The target is a bacterial low-complexity protein.

Target sequence: MILRQLVTFLLAITFYFSALPAQAATKYAPPLSFSNAQLSGQDFSGQTLPAAEFSNANLFETNFANANLRGAVMSASIMNKANLHAADLTYAMVDQANLTDADLSDAVLVESILLRSIFENTNIAGADFTDALLDGGQIRELCQIASGVNSQTGVSTRESLGCR

Starting minibinder sequence: SLEEVEKEVKEMFKKALDKLPPVKNEETAQERLAALRKALKQAKFKYRDDKEGRKYIRQVYKEAYDKDLDEYAEEAKKALQ

Structure prediction before any mutation:
Amino acid sequence: MILRQLVTFLLAITFYFSALPAQAATKYAPPLSFSNAQLSGQDFSGQTLPAAEFSNANLFETNFANANLRGAVMSASIMNKANLHAADLTYAMVDQANLTDADLSDAVLVESILLRSIFENTNIAGADFTDALLDGGQIRELCQIASGVNSQTGVSTRESLGCR
Amino acid sequence: SLEEVEKEVKEMFKKALDKLPPVKNEETAQERLAALRKALKQAKFKYRDDKEGRKYIRQVYKEAYDKDLDEYAEEAKKALQ
Repeated sequence: MILRQLVTFLLAITFYFSALPAQAATKYAPPLSFSNAQLSGQDFSGQTLPAAEFSNANLFETNFANANLRGAVMSASIMNKANLHAADLTYAMVDQANLTDADLSDAVLVESILLRSIFENTNIAGADFTDALLDGGQIRELCQIASGVNSQTGVSTRESLGCR
Repeated sequence: SLEEVEKEVKEMFKKALDKLPPVKNEETAQERLAALRKALKQAKFKYRDDKEGRKYIRQVYKEAYDKDLDEYAEEAKKALQ
């Protein structure tokens, strides 16, 4: 128990400090930024993109399958038909995004911000929404289609949304 | 101690917004929301080891987020009169 907590804590510190030097130590060079970028159809699958900035980006049909997007900022992005299968979006800001026809199956959205995002025809099978920030209307909509269990966290999609 | 987290986070959000004009249109609303997002990232880092504190932070953020967007919606309704 204590060793696992220490390992988890050390991993979080190591991950944070790895990202922090890119932000704090290199304050003359900002984190990876694709804000306002036209990235339709791009392939970022499997890439490590923590804290990357995609605000207002065109991400139509972009491939993020299995990508590490922890803490990424994707606010107001166009993600229609984007592939986010099994992506790690823990702590990500994905507010005001269009996820129509996107694939969020098996994605980890723990502690993400999803306010005002559109989930029309979005595949959420196995997605983990634990502690994600959604409004009541979004939760009711997502609960109508929620199914499956996340393969990375073991959490049921329905339970993660607080359905029923 | 959750009261202390709430007080400090509200102050962080207030400081981020004090430099910006009030909500008047979509541009000012989005600028204020961007400032709130930045302040939220700083608050989550400060309280990264406090899971209950982070839950409070998200609730305080949601209240500020909804307030600014509700104000923009009211301005838009007035423009349609």

All structures and binding outcomes described here are computed predictions, not measurements.

## Mutant 1

Q: How is the binder mutation p.Arg58Lys expected to compare with the starting design?

A: Binding is likely impaired. The mutation keeps a positive charge on the binder's third helix but trades a broad guanidinium group for a compact amine. Neither design can be placed reliably on the target, so contacts cannot explain the difference. The starting design remains the current lead.

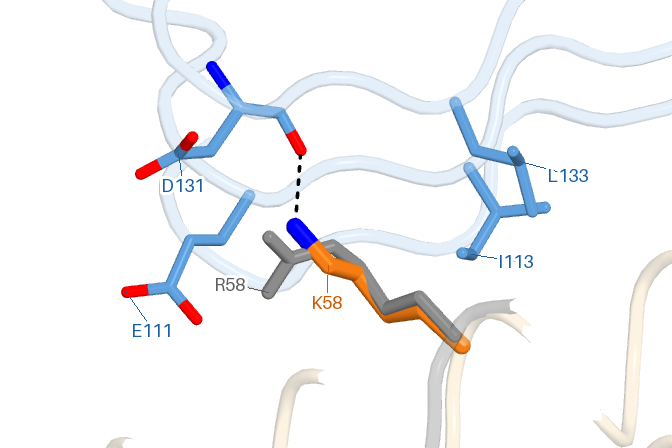
Close-up of p.Arg58Lys, with the old side chain in gray, the new one in orange, and target Glu111, Ile113, Asp131 and Leu133 in blue. Each close-up shows one of several predicted models, with close polar atoms joined by dashes; the text goes by what most predictions agree on, which may be fewer bonds.

## Mutant 2

Q: Is predicted binding impaired by p.Tyr61Phe?

A: Not at all; it is greatly enhanced in the model. With one hydroxyl removed from helix 3, the binder now adopts a well-defined placement, its Phe61 grazing target Ile113, Leu115 and Leu133. This hydrophobic patch may suit a plain ring better than one whose hydroxyl needs a hydrogen-bond partner. The mutant becomes the current lead.

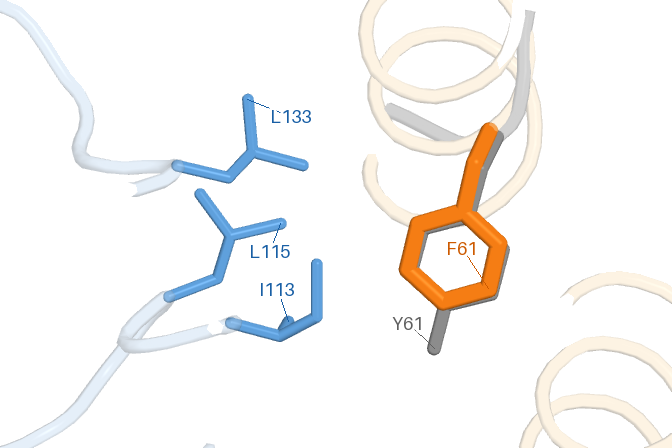
Close-up of p.Tyr61Phe with target Ile113, Leu115 and Leu133.

## Mutant 3

Q: Is p.Lys51Arg + p.Arg54Met enhancing, neutral or detrimental for modelled affinity?

A: Strongly detrimental, by prediction. On binder helix 3, Arg54 forms a salt bridge with target Glu111, which uncharged Met54 only brushes. Binder Lys51 grazes target Asp131, while Arg51 finds no lasting partner. Packing against target Ile113 also passes from binder Arg58 to Phe61. The lost bridge is a plausible cost, but neither mutation is tested alone. Both are dropped.

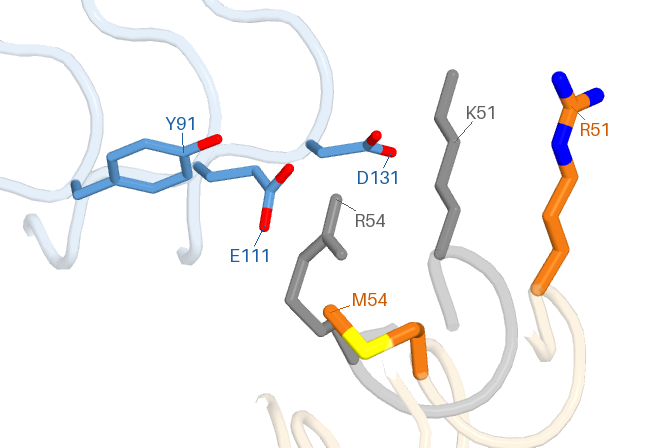
Close-up of p.Lys51Arg + p.Arg54Met with target Tyr91, Glu111 and Asp131.

## Mutant 4

Q: Which way does computed affinity move when p.Arg58Lys joins binder Phe61?

A: Downward. Binder Arg58 lies against target Glu111 and Ile113, forms salt bridges with Glu111 and Asp131, and hydrogen-bonds to the Asp131 backbone. Lys58 keeps only the backbone bond and adds packing with target Leu133. Retaining the charge apparently does not ensure the same fit in this design. The current lead stands.

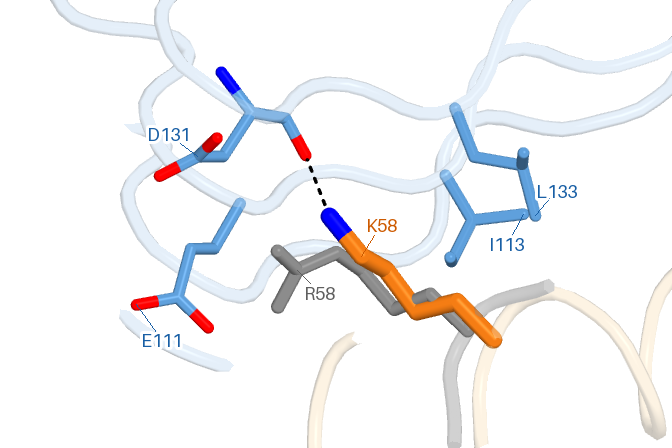
Close-up of p.Arg58Lys with target Glu111, Ile113, Asp131 and Leu133.

## Mutant 5

Q: Which is predicted to bind more strongly, p.Phe61Ile + p.Tyr65Trp or the current lead?

A: The current lead, by far. Its Tyr65, on helix 3, hydrogen-bonds to target Asp95 and Gln96 and rests against Asp95 and Leu115. Tryptophan is bulkier and lacks the hydroxyl, while isoleucine removes the ring at binder position 61. The mutant has no reliable placement, and either mutation could be responsible. Neither is kept.

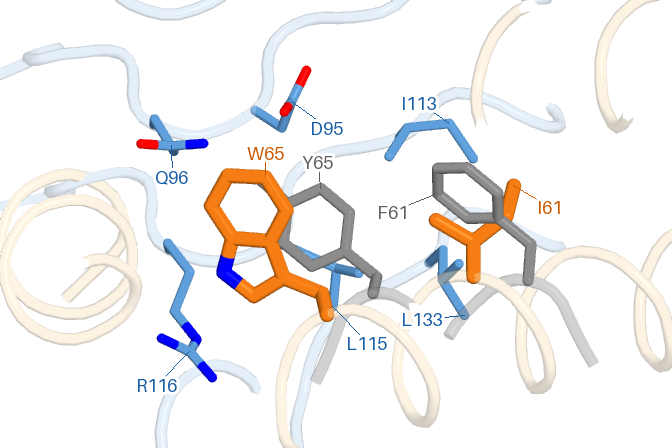
Close-up of p.Phe61Ile + p.Tyr65Trp, overlaid on the earlier pose, with target Asp95, Gln96, Ile113, Leu115, Arg116 and Leu133.

## Mutant 6

Q: What binding outcome is expected from p.Phe61Met?

A: Likely much impaired relative to the current lead. Binder Phe61 touches target Ile113, Leu115 and Leu133 only lightly, yet with methionine the binder's placement becomes uncertain. Hydrophobicity alone seems insufficient, and the site may prefer a rigid ring without a polar tip. Phe61 stays.

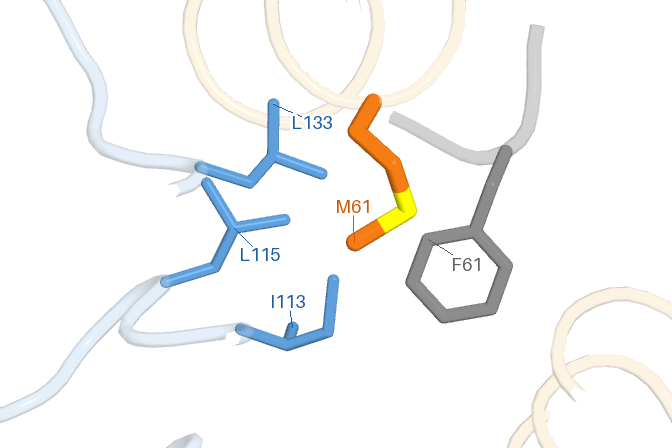
Close-up of p.Phe61Met, overlaid on the earlier pose, with target Ile113, Leu115 and Leu133.

## Mutant 7

Q: Does p.Tyr65Arg impair predicted binding?

A: Yes, severely. Binder Tyr65 combines hydrogen bonds to target Asp95 and Gln96 with packing against Leu115. Arginine could in principle pair with the aspartate, but the mutant settles into no dependable arrangement. The site probably favors tyrosine's particular combination of ring and hydroxyl. The current lead is unchanged.

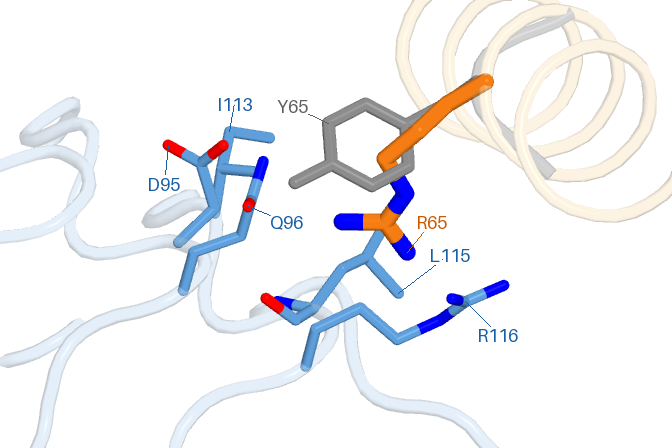
Close-up of p.Tyr65Arg, overlaid on the earlier pose, with target Asp95, Gln96, Ile113, Leu115 and Arg116.

## Mutant 8

Q: Is the predicted effect of p.Arg58Asn + p.Asp66Ile on affinity enhancing, neutral or detrimental?

A: Detrimental. On binder helix 3, the short Asn58 gives up arginine's salt bridges and merely skims target Ile113, Asp131 and Leu133. Binder Asp66 forms a salt bridge with target Arg116, which Ile66 hardly reaches. Elsewhere, binder Lys55 gains packing and a salt bridge with target Asp131, while binder Lys62 leaves target Asp135. The cost cannot be assigned to either mutation, and both are discarded.

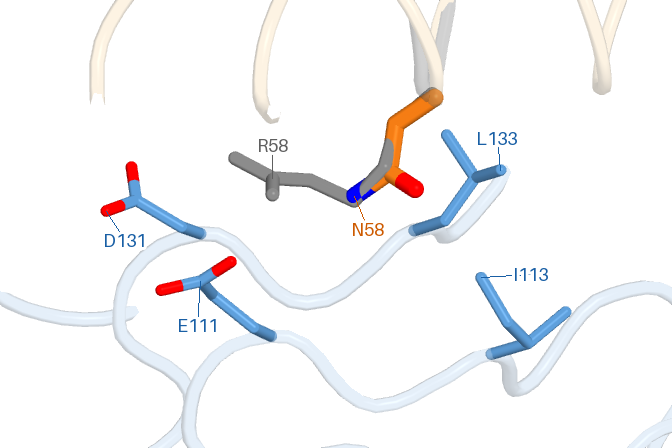
Close-up of p.Arg58Asn with target Glu111, Ile113, Asp131 and Leu133.

## Mutant 9

Q: In which direction does p.Lys44Met move modelled affinity?

A: Upward. On binder helix 2, Lys44 and Met44 alike make only glancing contact with target Tyr91 and Glu111, so the contacts do not explain the gain. One possibility is that a neutral side chain is easier to shield from water at the interface's edge. This mutant becomes the current lead.

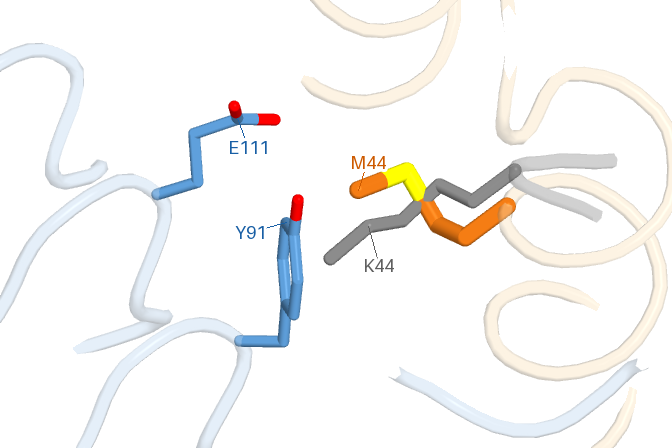
Close-up of p.Lys44Met with target Tyr91 and Glu111.

## Mutant 10

Q: How does p.Lys41Tyr + p.Lys62Phe rank against the current lead?

A: The current lead is predicted to bind far more strongly. Its Lys41, on helix 2, forms a salt bridge with target Glu53 and leans on Met93. Tyr41 instead hydrogen-bonds to the backbone of target Gly71 and Ala72 and contacts Gly71 and Val73. On helix 3, Phe62 keeps lysine's contacts with target Leu115 and Leu133 but loses Asp135. Binder Phe61 and Tyr65 gain packing with target Met93 and Gln96, respectively. Losing the salt bridge may outweigh these additions, though the mutations are not separated. Neither is carried forward.

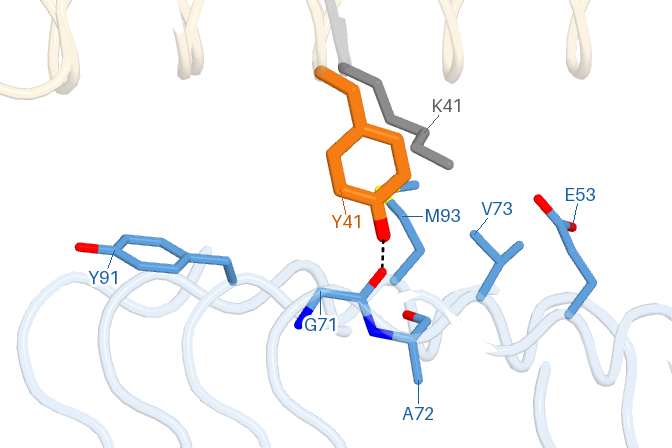
Close-up of p.Lys41Tyr with target Glu53, Gly71, Ala72, Val73, Tyr91 and Met93.

## Mutant 11

Q: What is the expected binding outcome of p.Leu40Met + p.Asp68Ile?

A: Likely improved over the current lead. On binder helix 2, Leu40 contacts target Met93 and Ile113. Met40 keeps only Met93, while binder Phe61 settles against Ile113. Position 68, on helix 3, has no persistent target contact before or after, and binder Asp66 loses its salt bridge with target Arg116. Hydrophobic repacking may help, but neither mutation can be credited alone. Both enter the current lead.

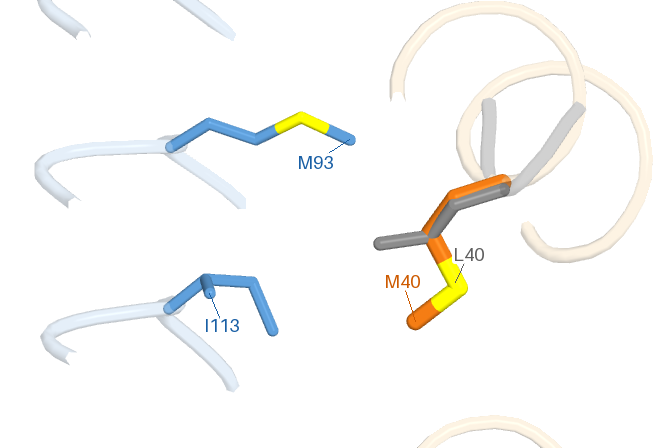
Close-up of p.Leu40Met with target Met93 and Ile113.

## Mutant 12

Q: Is computed binding impaired by p.Arg58Leu?

A: No, it is roughly preserved. Binder Leu58 forfeits arginine's salt bridges to target Glu111 and Asp131 and its backbone hydrogen bond, but nestles against target Glu111 and Leu133. Nonpolar packing may compensate in a way that lysine and asparagine cannot, although those were tried in earlier leads. Without a clear gain, Arg58 stays.

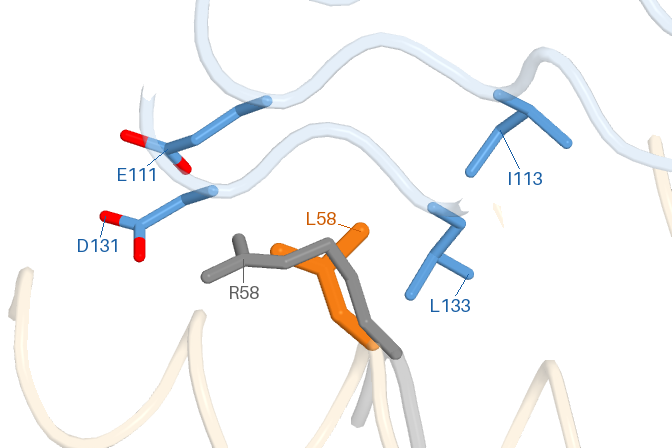
Close-up of p.Arg58Leu with target Glu111, Ile113, Asp131 and Leu133.

## Mutant 13

Q: Is p.Arg37Tyr enhancing, neutral or detrimental for predicted affinity?

A: Highly detrimental. On binder helix 2, Arg37 hydrogen-bonds to target Ser75, lies against Ser75 and Met93, and forms a salt bridge with Asp95. Tyr37 contacts all three and hydrogen-bonds to Asp95, but loses the charge pairing and the Ser75 bond. Binder Tyr65 gains contact with target Arg116. A neutral hydrogen bond seems a poor substitute for arginine's network, and Arg37 is retained.

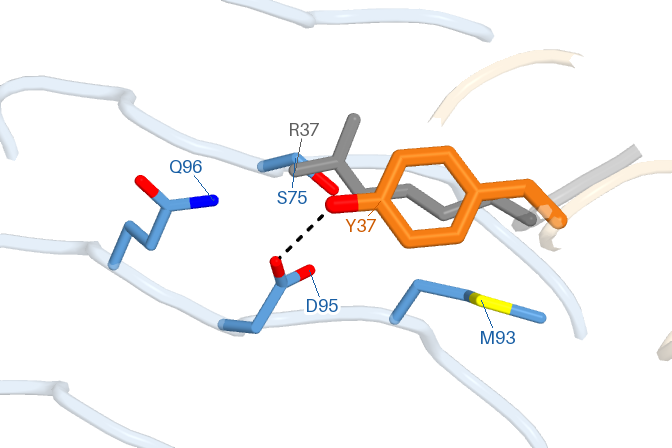
Close-up of p.Arg37Tyr with target Ser75, Met93, Asp95 and Gln96.

## Mutant 14

Q: Where does expected affinity move with p.Gln30Lys?

A: Hardly anywhere. On binder helix 2, Gln30 hydrogen-bonds to target Gln96, whereas Lys30 has no consistent partner. That bond probably contributes little, as is common when water can take a partner's place. The current lead keeps Gln30.

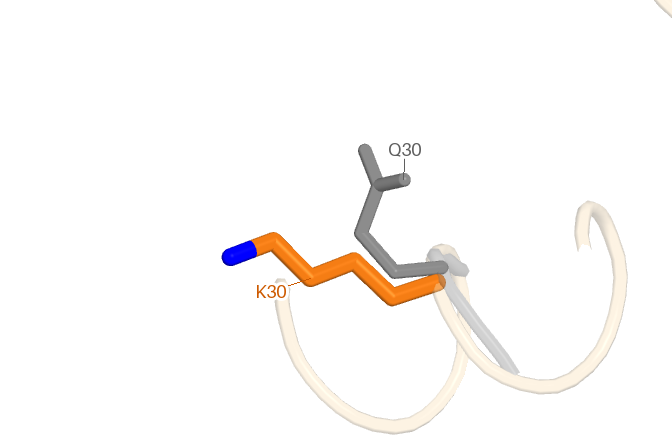
Close-up of p.Gln30Lys, with the old binder overlaid on the new pose and no target residue near enough to draw.

## Mutant 15

Q: Which is modelled to bind more strongly, p.Glu31Gln + p.Arg58Lys or the current lead?

A: Neither; they look about equivalent. Binder position 31, on helix 2, makes no sustained target contact either way. Binder Lys58 keeps the salt bridge to target Glu111 and contacts Ile113 and Leu133, but releases Asp131. Binder Lys51 now bridges to that aspartate, while binder Phe61 loses its packing with target Ile113. The replacement bridge might explain why lysine is tolerated here, but the background has changed and two mutations are present. Neither is adopted.

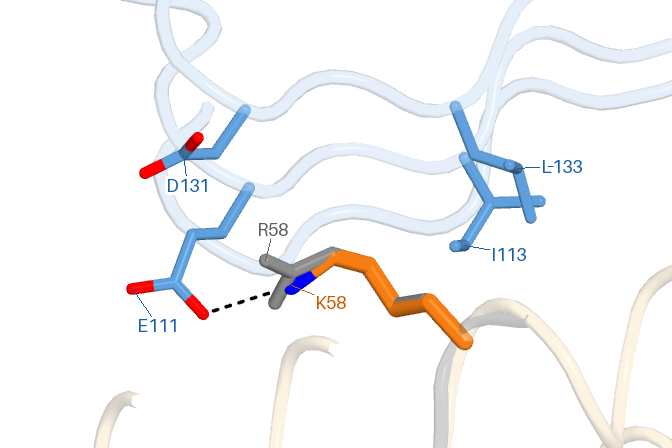
Close-up of p.Arg58Lys, with the old binder overlaid on the new pose, beside target Glu111, Ile113, Asp131 and Leu133.

## What the predictions favor

The highest-ranked design carries p.Leu40Met + p.Lys44Met + p.Tyr61Phe + p.Asp68Ile and is predicted to bind far better than the start, with a confidently modelled interface.

Final sequence: SLEEVEKEVKEMFKKALDKLPPVKNEETAQERLAALRKAMKQAMFKYRDDKEGRKYIRQVFKEAYDKILDEYAEEAKKALQ

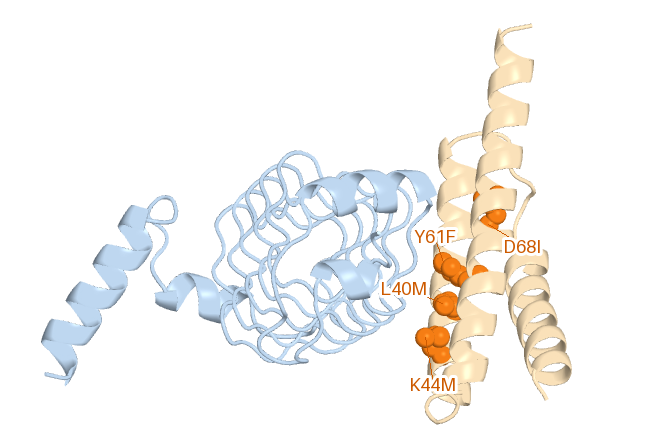
The whole final complex, with the target in pale blue, the binder in pale orange and side chains that differ from the start as orange spheres.

The predictions favor a binder whose second and third helices meet the target's loops with both positive charges and hydrophobic surface. Binder Arg37, Lys41 and Arg54 pair with target Asp95, Glu53 and Glu111, respectively. Binder Met40 covers target Met93, binder Phe61 meets target Ile113, and binder Lys62 lies along target Leu115 and Leu133. Binder Tyr65 supplies packing and hydrogen bonds around target Asp95 and Gln96, while binder Leu69 rests against target Arg116.

On the binder, the preferred rings are phenylalanine at 61 and tyrosine at 65. Methionine is favored over lysine at 44, and Met40 with Ile68 is favored as a pair. Position 58 accepts arginine or leucine, lysine there depends on context, and the Gln30 hydrogen bond appears dispensable. The predictions argue against tyrosine or methionine at 61, arginine at 65 and tyrosine at 37. Less directly, through paired mutations, they also disfavor removing the positive charges at 41 and 54.